Engineer: The target is a winged helix-turn-helix domain-containing protein from Arcobacteraceae, possibly just one domain of it.

Target sequence: MYENENEITLTKSERNLLFLLLNNRGKKITHNQIEEFVYSGVAKTSVAIRTLIKRLRAKLPKDTIKNILDEGYYIK

Starting minibinder: PPEPLSEEDREELRRIVRRVMRRAGLPSLAERLIDDVDRVIDSSVEKGARLARLIREFGYDPGLSPRMSAIADIVFIQSALDQ

The predicted pose of the binder on its target:
């Protein structure tokens, strides 16, 4: 994806989310952790966070980000 | 304390970045990322040393596919450039 002259394929939020997941591989990442790390604690709806996950998934190989109980995500 | 990178070191890093960008499926953007890495190396010995260490460790993530490992490497470079 070459749409943004300031980034290589990922938006800043997508990059920060992926960084969070990669630094915590094998561990559940919750919506609260995403809000704190990616959005600097600014309140976000669950829909906004699921949308960010969906956008990031679309740019990664299949099955990279796994779902886990209670709206959690991880990379194996 | 970190030491300045030699031109030989810089060429090694460029080769690695080009390889990682091809593996990630982004070969057309390799030179843009290299320009950013070179800019940091030129401006900060400390950040340059950290980037060099990071780049030299690319591809050694046994839990990821080769493509995902390359994507991870790029994410870590970009995060380091933002520091």

How does the binder sit?

Analyst: Its helix 4 lays Met68, Ile71, Ala72, Val75 and Phe76 across a hydrophobic patch around target Leu18, Phe19, Leu22 and Leu60. Binder Asp61 and Asp82 form salt bridges with target Arg25 and Arg15, respectively, while binder Leu26 and Leu29 rest on target Ile8. All structures and binding outcomes here are computed, and would need experiments to confirm them.

Engineer: The first round is Arg32Tyr/Asp61Gln. Binder Arg32 grazes target Glu5, and Asp61 pairs with target Arg25. Does affinity improve?

Analyst: No, predicted affinity is about steady, and the starting design remains the running best. Tyr32 has no lasting contact, and Gln61 only brushes target Arg25, suggesting that this salt bridge is dispensable.

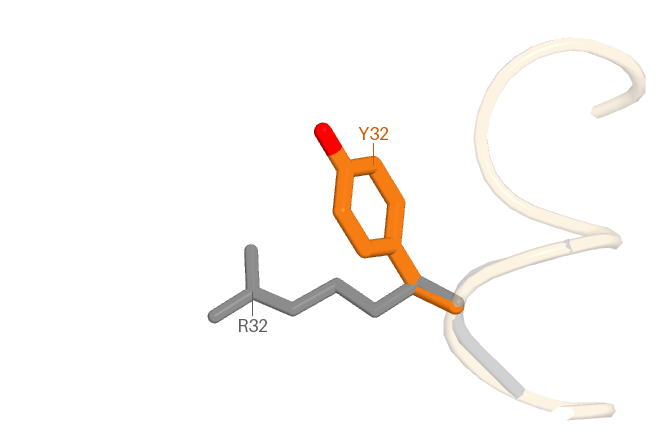
Arg32Tyr, with the old side chain gray and the new one orange; target residues, blue in close-ups, are too distant to appear here. In every panel, a dashed line is a polar contact in that particular model; the text goes by what most predictions agree on, which may be fewer bonds.

Engineer: Binder Phe76 lies against target Phe19 and Leu22, and Gln78 against target Arg15. Is Phe76Leu/Gln78Tyr an improvement?

Analyst: No, a large predicted regression, with no reliable placement on the target. Leucine may cover the patch less fully, or tyrosine may crowd the arginine.

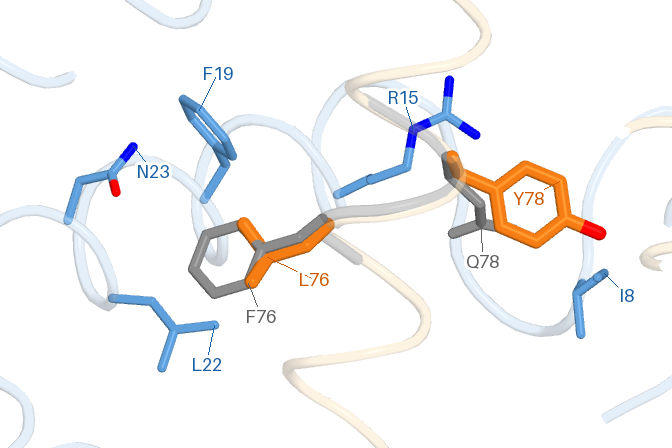
Phe76Leu/Gln78Tyr, overlaid on the earlier pose, near target Arg15, Phe19 and Leu22.

Engineer: What is expected of Leu29Ile/Gln78Glu? Binder Leu29 touches target Ile8, and Gln78 touches target Arg15.

Analyst: Probably greatly diminished binding. The new contacts are uncertain and offer no explanation. Putting an acid near an arginine is apparently not enough to make this pair work.

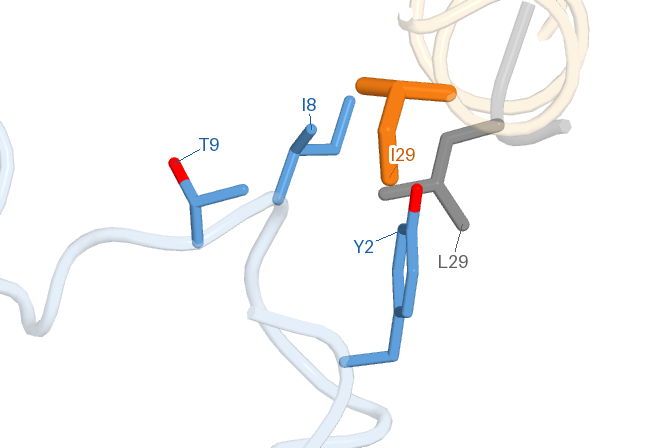
Leu29Ile, overlaid on the earlier pose, near target Tyr2, Ile8 and Thr9.

Engineer: I need a binder at least as good as the running best. Val75Asn/Phe76Leu changes residues that together cover target Leu18, Phe19 and Leu22. Does it clear that bar?

Analyst: No, it is predicted to fall far short, with no settled binding mode. Burying a polar amide among hydrophobic side chains is probably costly, though Phe76Leu may share the blame.

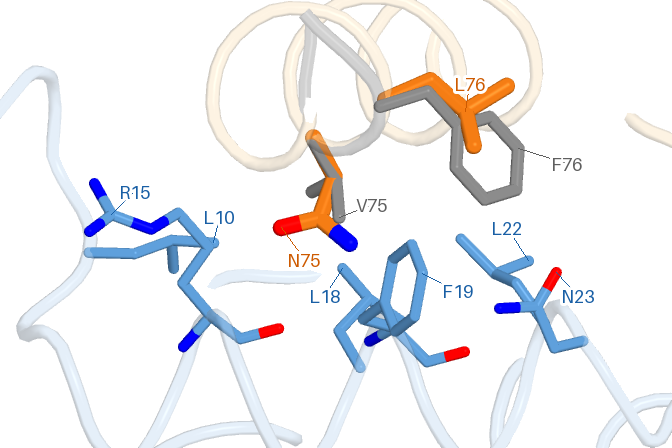
Val75Asn/Phe76Leu, overlaid on the earlier pose, near target Leu18, Phe19 and Leu22.

Engineer: Does Arg32Asn/Gln78Asp strengthen binding? Binder Arg32 skims target Glu5, while Gln78 leans on target Arg15.

Analyst: No, modelled binding gets much weaker, and the pose is unclear. Aspartate, glutamate and tyrosine at position 78 all appear in losing pairs, so a slim, neutral amide may suit it, although none is tested alone.

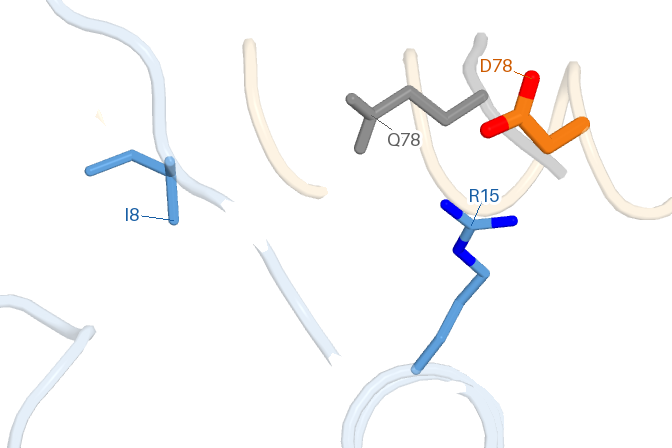
Gln78Asp with target Ile8 and Arg15.

Engineer: Binder Leu26 rests on target Ile8, and Leu64 on target Arg25. Tell me whether Leu26His/Leu64Phe improves affinity.

Analyst: No, predicted affinity drops sharply, leaving no trustworthy contacts to read. A rigid ring may fit poorly in either loop position.

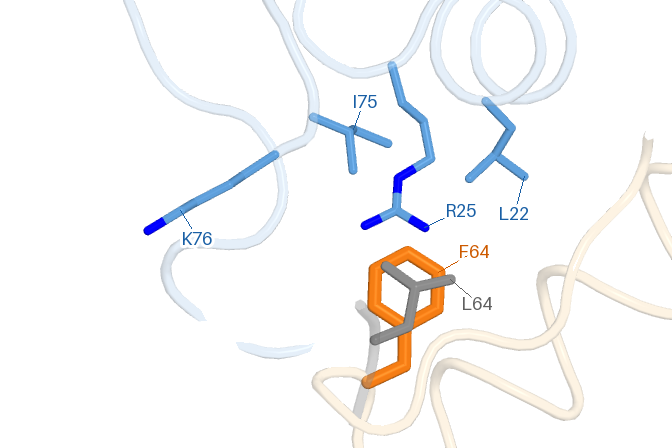
Leu64Phe with target Leu22, Arg25, Ile75 and Lys76.

Engineer: Leu64Glu/Ala72Ile replaces that leucine on target Arg25 and the alanine on target Leu22. Does it represent an improvement?

Analyst: No, a predicted regression, though milder than the preceding losses. Its placement is uncertain. Glutamate may sacrifice packing along the arginine's hydrocarbon stem, or isoleucine may overfill the alanine's space.

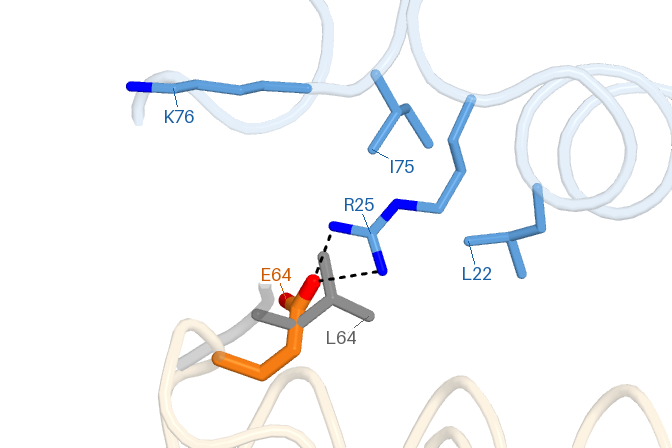
Leu64Glu with target Leu22, Arg25, Ile75 and Lys76.

Engineer: Binder Leu29 meets target Ile8, and the Gly63 backbone hydrogen-bonds to target Arg25. What should I expect from Leu29Phe/Gly63Gln?

Analyst: Probably much poorer binding, with no dependable pose predicted. Glycine may allow a loop shape that other residues resist, and phenylalanine may add unwanted bulk.

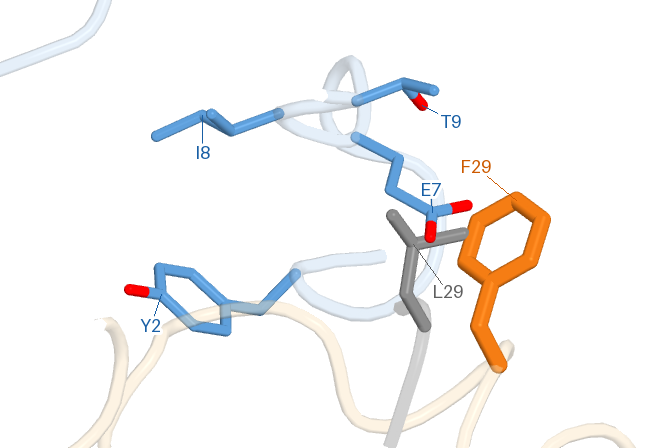
Leu29Phe with target Tyr2, Glu7, Ile8 and Thr9.

Engineer: Arg32Tyr/Phe76His alters the light touch on target Glu5 and the ring on target Phe19 and Leu22. Does it at least match the running best?

Analyst: No, computed binding falls far short, and the interface is unresolved. Arg32Tyr seems tolerated in the first round, so suspicion falls on histidine, which is smaller and more polar than phenylalanine.

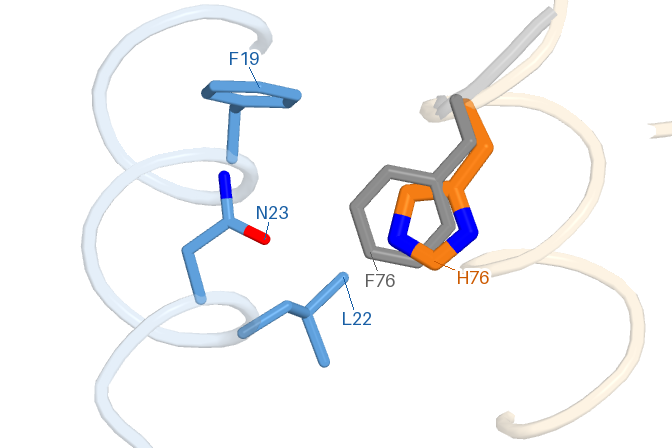
Phe76His, overlaid on the earlier pose, near target Phe19, Leu22 and Asn23.

Engineer: Binder Leu26 contacts target Ile8, while Arg67 just reaches target Pro61. Does Leu26Phe/Arg67Glu strengthen binding?

Analyst: No, predicted binding is far weaker, without a convincing arrangement on the target. Either the bulkier loop residue or the charge reversal on helix 4 could be responsible.

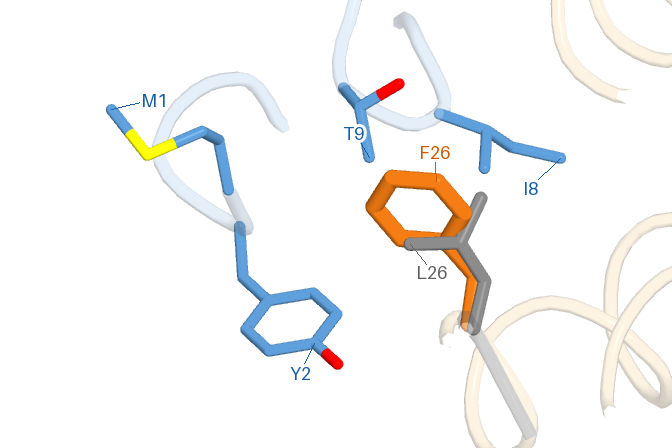
Leu26Phe, overlaid on the earlier pose, near target Tyr2, Ile8 and Thr9.

Engineer: Does Arg32Asn/Ile71Ala raise affinity? Binder Arg32 grazes target Glu5, and Ile71 sits against target Leu60.

Analyst: No, modelled affinity drops steeply, and the binder cannot be placed reliably. Trimming isoleucine plausibly leaves a gap in the hydrophobic interface, though Arg32Asn may contribute.

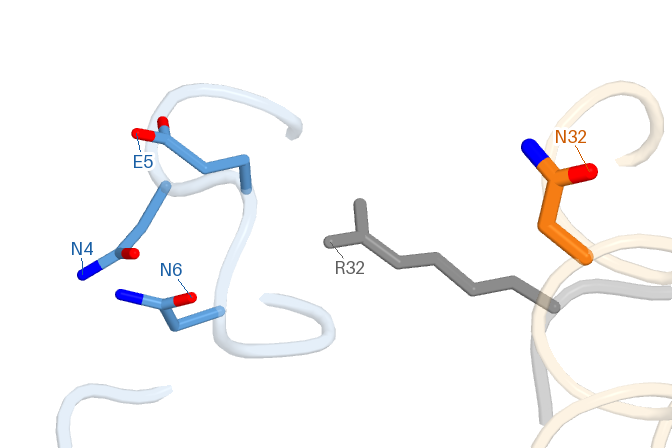
Arg32Asn, overlaid on the earlier pose, near target Asn4, Glu5 and Asn6.

Engineer: Binder Leu29 touches target Ile8, whereas Ile74 has no consistent target contact. Is Leu29Ala/Ile74Arg an improvement?

Analyst: No, a large predicted regression with uncertain contacts, so the starting design still stands. Arginine might disturb how helix 4 sits, even from a position outside the interface.

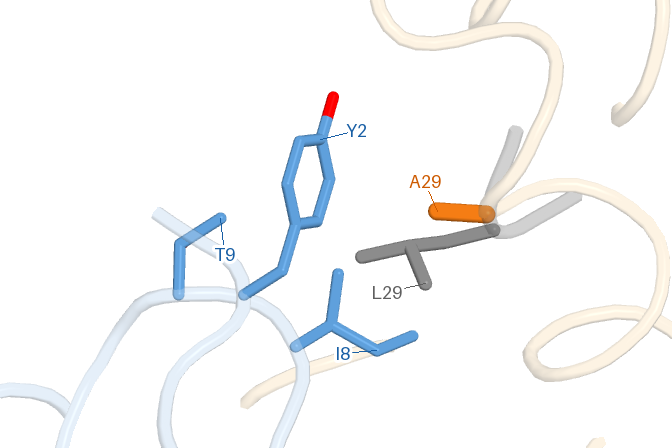
Leu29Ala, overlaid on the earlier pose, near target Tyr2, Ile8 and Thr9.

Engineer: Binder Ser79 lies against target Phe19. What is the expected outcome of Ser79Glu?

Analyst: Improved binding is predicted, and this becomes the running best. Glu79 still lies against target Phe19. Its longer side chain may cover more of the ring, but it gains no salt bridge, and its contacts do not clearly explain the benefit.

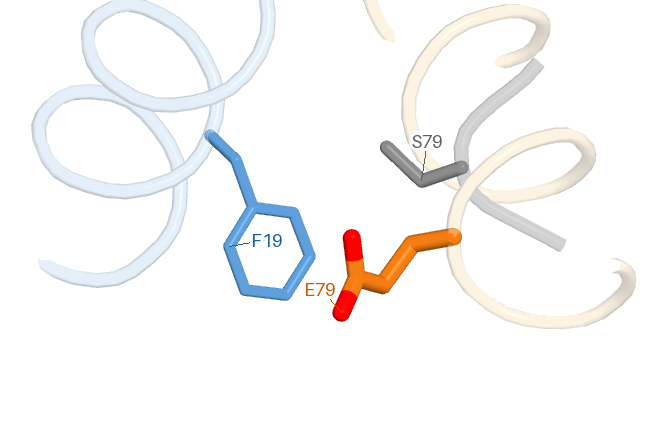
Ser79Glu with target Phe19.

Engineer: With Glu79 in place, binder Leu26 rests on target Glu7, which binder Leu29 only brushes. Is Leu26Asn/Leu29Ala at least as good as the running best?

Analyst: Yes, it is predicted to surpass it, and both edits carry forward. Asn26 sits against target Ile8 and hydrogen-bonds to its backbone, while Ala29 makes no lasting contact. The amide may anchor the binder to this target loop, though neither edit is isolated. Ala29's presence here also points toward Ile74Arg as the earlier liability.

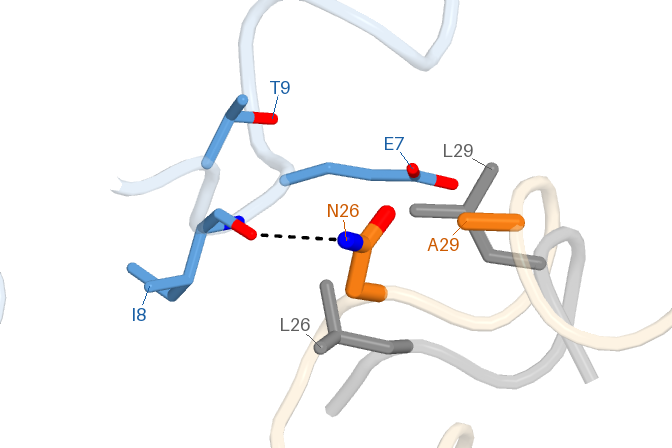
Leu26Asn/Leu29Ala with target Glu7, Ile8 and Thr9.

Engineer: Binder Ser28 now hydrogen-bonds to target Glu7, and Gly63 skims target Arg25 and Lys76. Does Ser28Arg/Gly63Trp strengthen binding?

Analyst: No, computed binding weakens greatly, with no credible pose, so neither edit is kept. Arginine may lose serine's close-range hydrogen bond, and replacing glycine may again strain the loop.

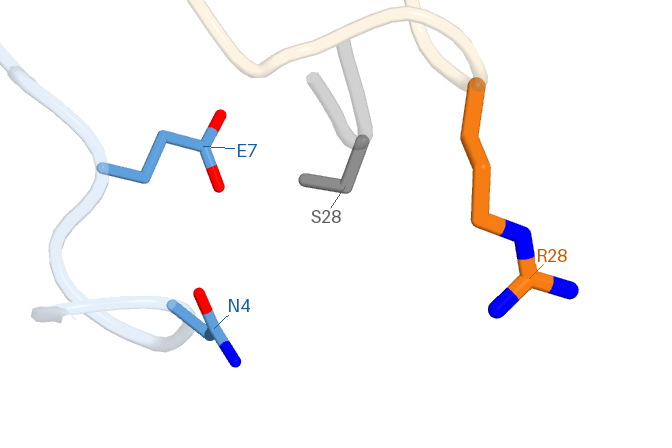
Ser28Arg with target Asn4 and Glu7.

Engineer: Binder Gly25 makes a backbone-to-backbone hydrogen bond with target Ile8, and Leu54, in the binder's helix 3, has no regular target contact. Does Gly25Tyr/Leu54Lys improve affinity?

Analyst: Yes, predicted affinity improves, giving a new running best. Tyr25 keeps the backbone bond and adds packing against target Ile8, while binder Met68 gains contact with target Leu22. Lys54 stays off the interface. The tyrosine may help by covering a hydrophobic side chain, but an indirect effect of the lysine remains possible.

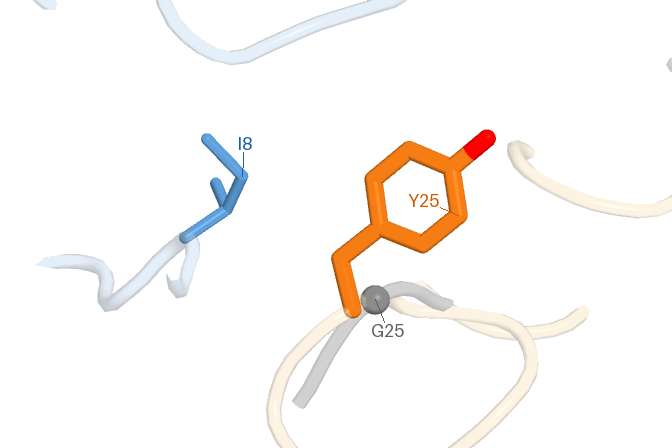
Gly25Tyr with target Ile8.

Engineer: Which design is best overall?

Analyst: The one carrying Gly25Tyr/Leu26Asn/Leu29Ala/Leu54Lys/Ser79Glu. It is predicted to bind far better than the start, with a confidently modelled interface.

Final sequence: PPEPLSEEDREELRRIVRRVMRRAYNPSAAERLIDDVDRVIDSSVEKGARLARKIREFGYDPGLSPRMSAIADIVFIQEALDQ

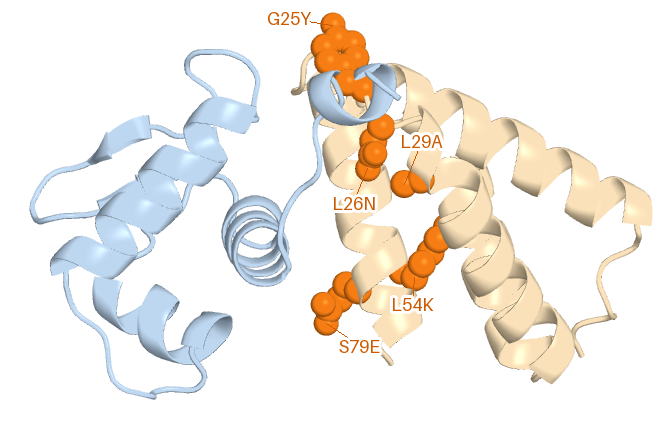
The final complex, with the target pale blue, the binder pale orange and side chains that differ from the start as orange spheres.

Engineer: What does this target want from a binder?

Analyst: The predictions favor a hydrophobic helix face over target Leu18, Phe19, Leu22 and Leu60. The binder supplies nonpolar Met68, Ile71 and Val75, small Ala72 and aromatic Phe76. At the rim, binder Gln78 and Asp82 meet target Arg15, Leu64 lies along target Arg25, and Arg67 hydrogen-bonds to the backbone of target Lys59. Glu79, on target Phe19, is the only gain traced to a single edit.

They also favor hydrogen bonds and packing along the target's loop from Glu7 to Thr9. In the final model, binder Tyr25 holds target Ile8, Asn26 now bonds to target Thr9, and Ser28 bonds to target Asn4 and Glu7.

They argue against making the binder's hydrophobic face smaller or more polar, replacing its Gly63 or Gln78, or adding an acid merely because a target arginine is near. These cautions come from paired edits, so each position's share remains an inference.